The target is a cupin type-2 domain-containing protein.

Target sequence: MVRPGDAFAGKQGLDYFEGIATETVGSTGICMHLVTMPPGARAKAHLHETHETAIYVLSGEAHTWFGERLEEHVITRAGDMLYIPPGVPHLPANLSDAPCTAVIARTDPKGNESVLLLPELDGLVPS

Starting nanobody: QVQLQESGGGLVQAGGSLRLSCAASGQTSSIFAMGWFRQAPGKEREFVALIQWSGGRTYYADSVQGRFTISRDNAETTVYLQMNSLKPEDTAVYYCAAIRDVLFGIPLDDYYWGQGTQVTVSS

All structures and outcomes here are computed, not measured experimentally.

## Step 1: L108F+D110Y

Problem: True or false: L108F+D110Y in CDR3 is predicted to improve on the starting design's binding.

Solution: False; it fares worse. Binder Leu108 originally rests against target Leu14, while binder Asp110 grazes target Lys44. The variant cannot be placed reliably. Two aromatic rings may crowd this site, but neither edit is tested alone.

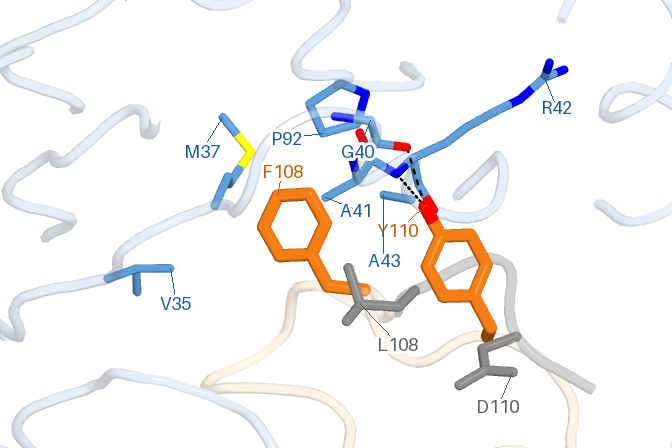
L108F+D110Y near target Met37, Arg42 and Ala43, with old side chains gray, new ones orange and target residues blue. The close-ups each come from a single predicted structure, whose polar contacts are dashed; the text goes by what most predictions agree on, which may be fewer bonds.

## Step 2: S54K

Problem: Is the S54K variant predicted to bind less well than the current lead?

Solution: No, about as well. Neither serine nor lysine at this CDR2 position touches the target consistently. Binder Leu50 loses contact with target Leu117 at no evident cost, and the starting design stays.

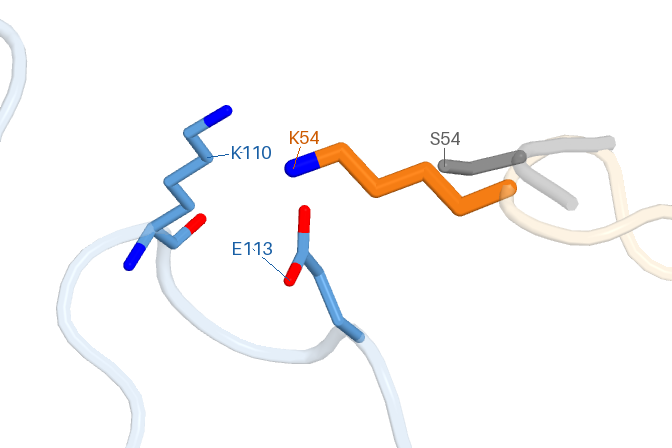
S54K with target Lys110 and Glu113.

## Step 3: I99Y+L103I

Problem: I99Y+L103I in CDR3: keep or toss?

Solution: Keep; predicted binding improves. Binder Tyr99 retains isoleucine's contact with target Lys44, and its larger ring also reaches Leu117. Binder residue 103 trades target Leu14 for Lys11 and Tyr16. The broader packing may outweigh lost hydrogen bonds to the target backbone at Arg42 and Leu117, though the two edits' contributions cannot be separated.

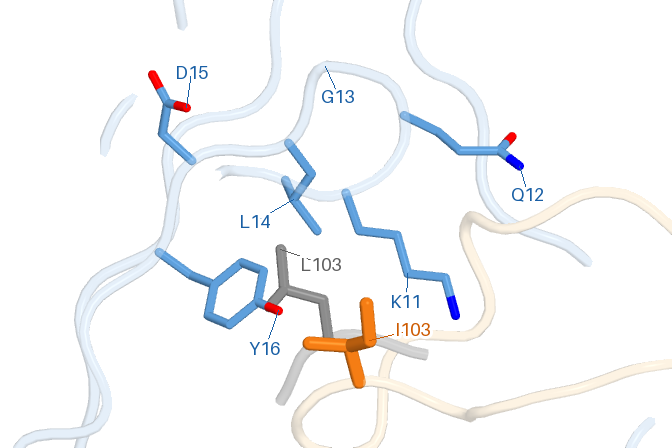
L103I among target Lys11, Leu14 and Tyr16.

## Step 4: F104M

Problem: True or false: relative to the current lead, F104M in CDR3 is expected to favor binding.

Solution: True, and it is carried forward. Like phenylalanine, methionine touches target Tyr16, Glu18 and His33 while its backbone hydrogen-bonds to Arg106. It gives up target Phe17 and gains Leu14 and Val35, suggesting that a flexible hydrophobic chain fits here better than a rigid ring.

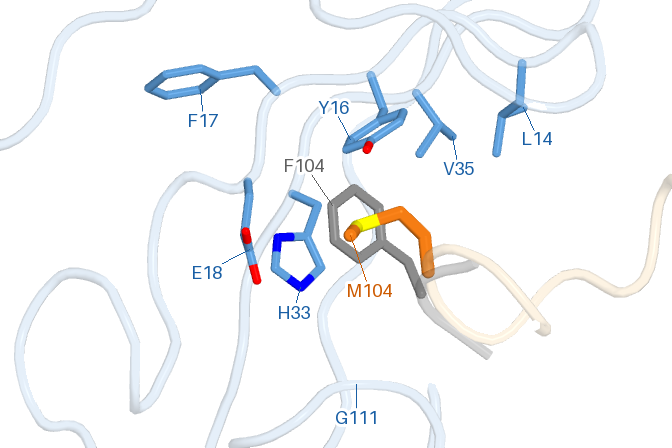
F104M among target Leu14, Tyr16, His33 and Val35.

## Step 5: G105Y

Problem: Is the G105Y variant predicted to bind less well than the current lead?

Solution: Yes, far less well. The backbone of CDR3's Gly105 hydrogen-bonds to target His46. Tyrosine instead presses against target Ile55, Ile104 and Arg106, and the binder shifts, losing contacts with target Lys11, Val115 and Leu118. The ring probably fits only by displacing the loop.

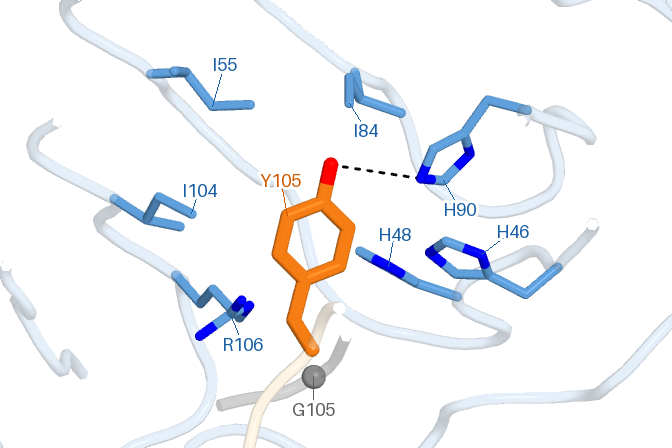
G105Y near target His46, Ile55, Ile104 and Arg106.

## Step 6: Y99M

Problem: Y99M in CDR3: keep or toss?

Solution: Toss; modelled binding worsens. Methionine still touches target Lys44 and Leu117, but the binder moves. Despite new hydrogen bonds from CDR2, its framework residue Phe47 leaves target Pro119 and Glu120. The tyrosine ring may help set the binder's orientation.

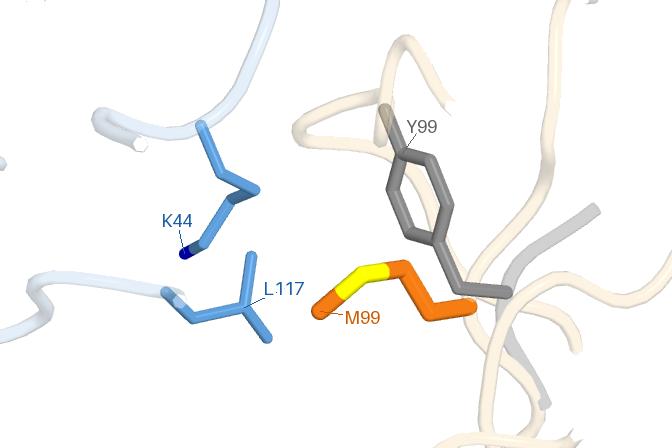
Y99M beside target Lys44 and Leu117, with the old binder overlaid on the new pose.

## Step 7: R57G

Problem: True or false: R57G in CDR2 is predicted to favor binding.

Solution: False; predicted binding is essentially unchanged, so the current lead stays. Glycine removes a salt bridge to target Glu49 and offers no lasting contact in return. That pairing may be worth little, as is common when water competes for the charges.

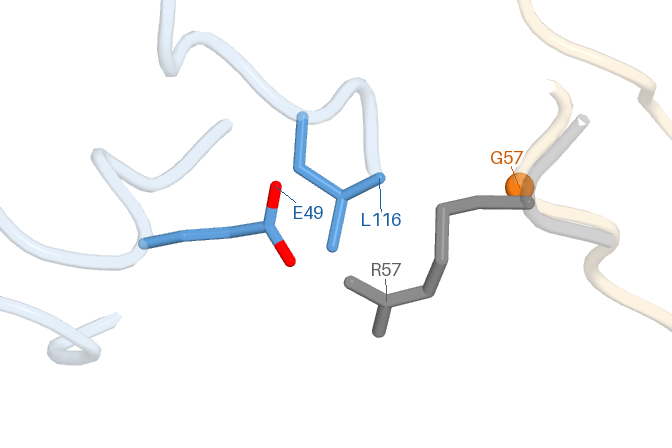
R57G near target Glu49 and Leu116.

## Step 8: D101F+P107S

Problem: Is the CDR3 variant D101F+P107S expected to bind less well than the current lead?

Solution: Yes, by a wide margin, and its placement is uncertain. In the current lead, Asp101 forms a salt bridge with target Lys11. Binder Pro107 nestles against target Lys44, His46 and Leu117, sharing a backbone hydrogen bond with Lys44. Losing the charge, proline's rigidity or both could explain the drop.

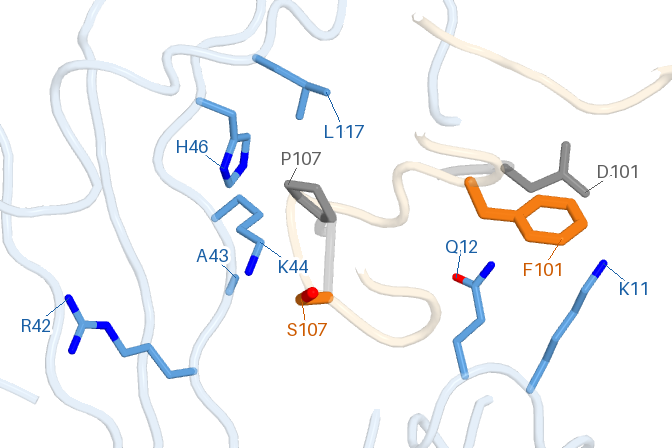
D101F+P107S overlaid on the earlier pose, near target Lys11, Lys44 and His46.

## Step 9: G105L+P107Q

Problem: G105L+P107Q: keep or toss?

Solution: Toss; computed binding is far worse, with no dependable pose. Both original CDR3 residues contact target His46. Leucine adds bulk and glutamine removes a ring that constrains the backbone, so either might distort the loop.

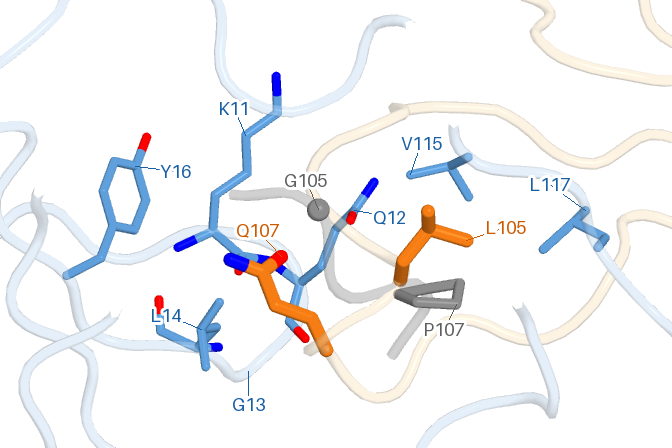
G105L+P107Q overlaid on the earlier pose, with target Leu14, Tyr16 and Leu117.

## Step 10: G105L

Problem: True or false: G105L alone is predicted to favor binding.

Solution: False; it fares far worse. Even with binder Pro107 intact, no trustworthy pose emerges. Since tyrosine also fails here, the binder's approach to target His46 probably depends on glycine's small size or backbone freedom.

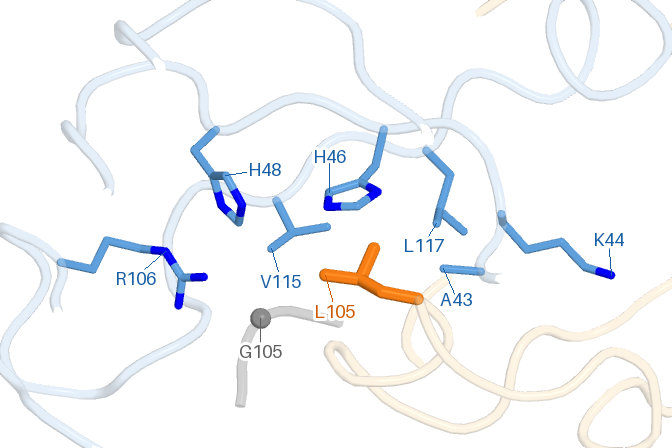
G105L overlaid on the earlier pose, near target His46, His48 and Arg106.

## Step 11: M104W+P107W

Problem: Is the M104W+P107W variant predicted to bind less well than the current lead?

Solution: Yes, much less well. Binder Met104 normally lies against target His33 and Val35, and binder Pro107 against target Lys44 and His46. Two tryptophans may overfill this space, although the variant's pose is too uncertain to tell.

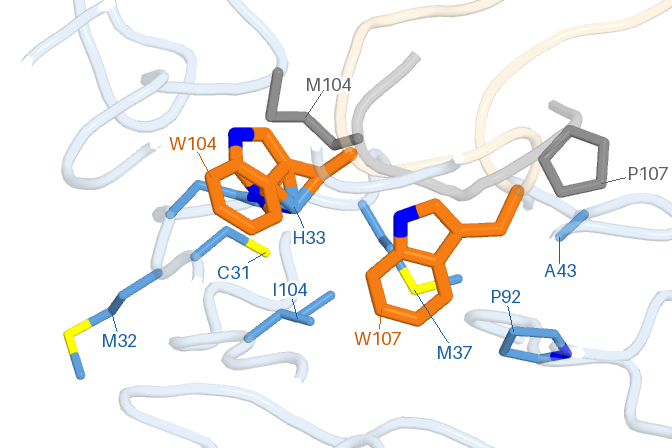
M104W+P107W near target His33, Met37 and Ile104.

## Step 12: Q52Y+Y59R

Problem: Q52Y+Y59R in CDR2: keep or toss?

Solution: Keep; predicted binding improves. Binder Tyr52 loses glutamine's hydrogen bond to target Val115, but keeps the one to Leu117's backbone and now packs against both Leu116 and Leu117. Binder Arg59 gives up target Pro119, stays on Leu118 and forms a salt bridge with Glu120. The added packing, the charge pairing or both could be responsible.

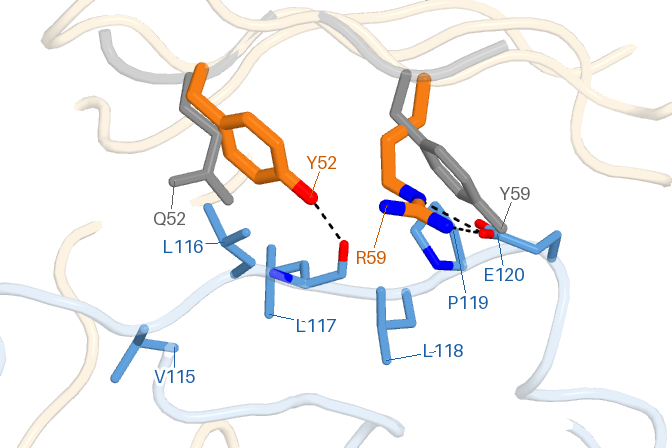
Q52Y+Y59R along target Leu116, Leu117, Leu118 and Glu120.

## Step 13: L108I+D109G

Problem: True or false: L108I+D109G in CDR3 is expected to favor binding.

Solution: False; it roughly ties the current lead, which stays. Isoleucine, similar in size to leucine, preserves contacts with target Leu14, Ala41, Arg42 and Ala43. Binder Gly109 only brushes target Gln12 and Lys44, while binder Gly105 switches its hydrogen bond from target His46 to Gly111.

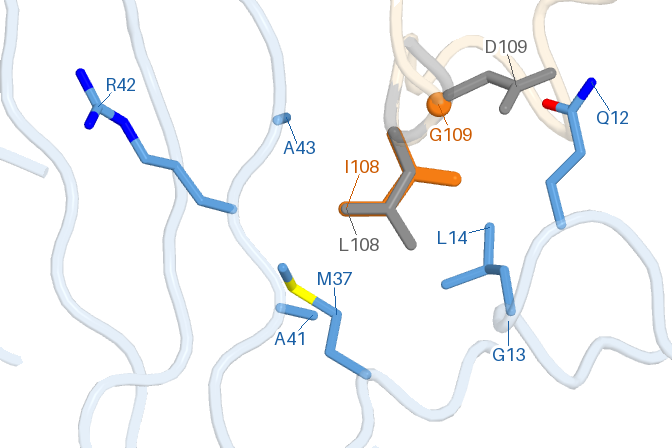
L108I+D109G near target Gln12, Leu14 and Arg42.

## Step 14: D109G

Problem: Is the D109G variant predicted to bind less well than the current lead?

Solution: No, about as well, and it is not adopted. Aspartate's contact with target Gln12 disappears, but glycine still makes the backbone hydrogen bond to target Lys44. The side chain seems dispensable.

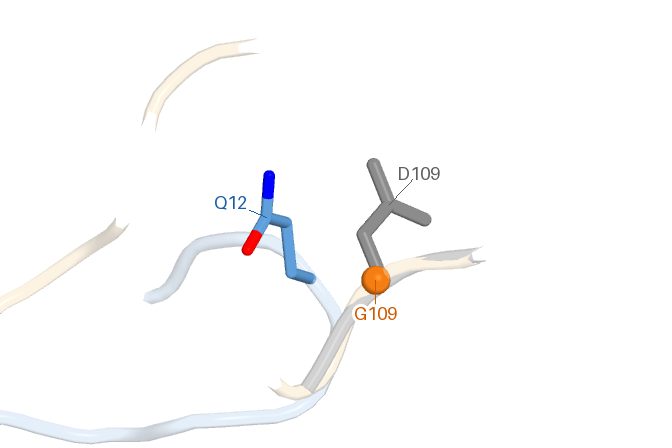
D109G beside target Gln12.

## Step 15: Y99D+I106T

Problem: Y99D+I106T in CDR3: keep or toss?

Solution: Toss; modelled binding worsens sharply. Binder Asp99 gains a salt bridge to target Lys44 but lacks tyrosine's broad ring. Binder Thr106 loses isoleucine's packing against target Leu14 and Val35, and its backbone hydrogen-bonds to Tyr16. The polar contacts apparently cannot replace the hydrophobic ones, though either edit could dominate.

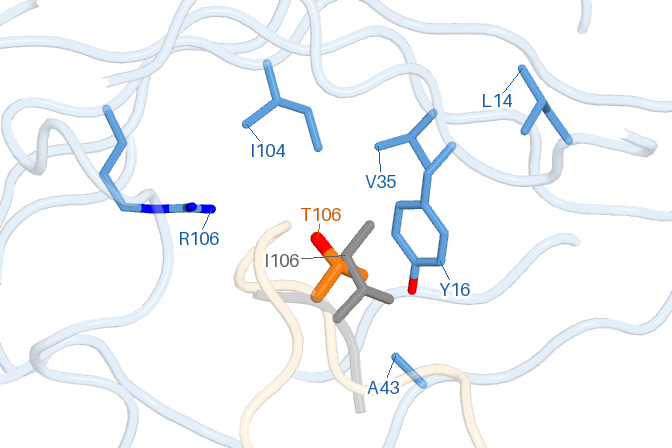
I106T among target Leu14, Tyr16 and Val35.

## Step 16: L50N

Problem: True or false: L50N in CDR2 is predicted to favor binding.

Solution: False; predicted binding weakens. Leucine spans target Leu117 and Pro119, whereas asparagine only skims Leu117. Binder Tyr52 also loses its packing there. A polar amide seems poorly suited to this greasy patch.

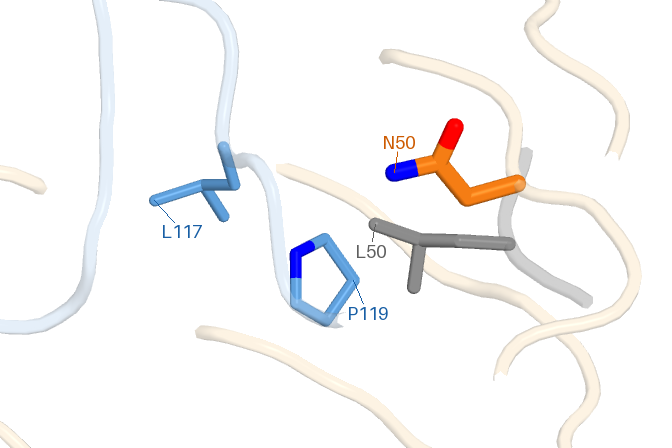
L50N beside target Leu117 and Pro119.

## What this target wants

The best design carries Q52Y+Y59R+I99Y+L103I+F104M. It is predicted to bind far better than the start, with moderate confidence in the modelled interface.

Final sequence: QVQLQESGGGLVQAGGSLRLSCAASGQTSSIFAMGWFRQAPGKEREFVALIYWSGGRTRYADSVQGRFTISRDNAETTVYLQMNSLKPEDTAVYYCAAYRDVIMGIPLDDYYWGQGTQVTVSS

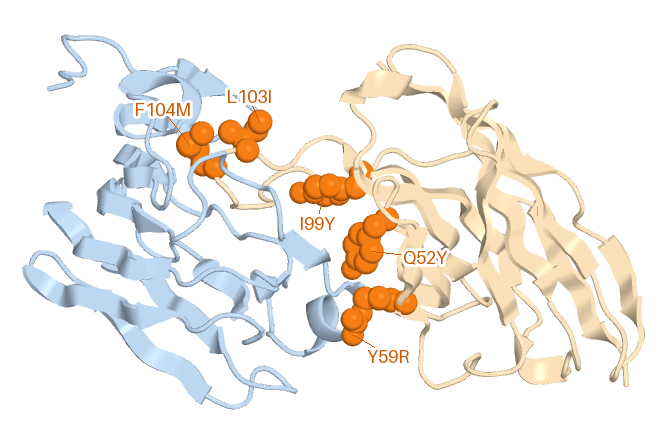
The final complex, with the target pale blue, the binder pale orange and changed side chains as orange spheres.

The predictions favor a snug, largely hydrophobic CDR3. That means aromatic Tyr99 against target Lys44 and Leu117, flexible Met104 against target His33 and Val35, and, most clearly, glycine at binder position 105. Binder Ile103, Ile106, Pro107 and leucine or isoleucine at 108 complete the packing, though their evidence comes from paired edits.

In CDR2, they favor hydrophobic Leu50 and the pair of aromatic Tyr52 and positive Arg59, together covering the target from Leu116 to Glu120. Binder positions 54, 57 and 109 tolerate the edits tried. The changes to avoid are a bulky side chain at binder position 105, extra bulk nearby, and polar replacements for hydrophobic contacts.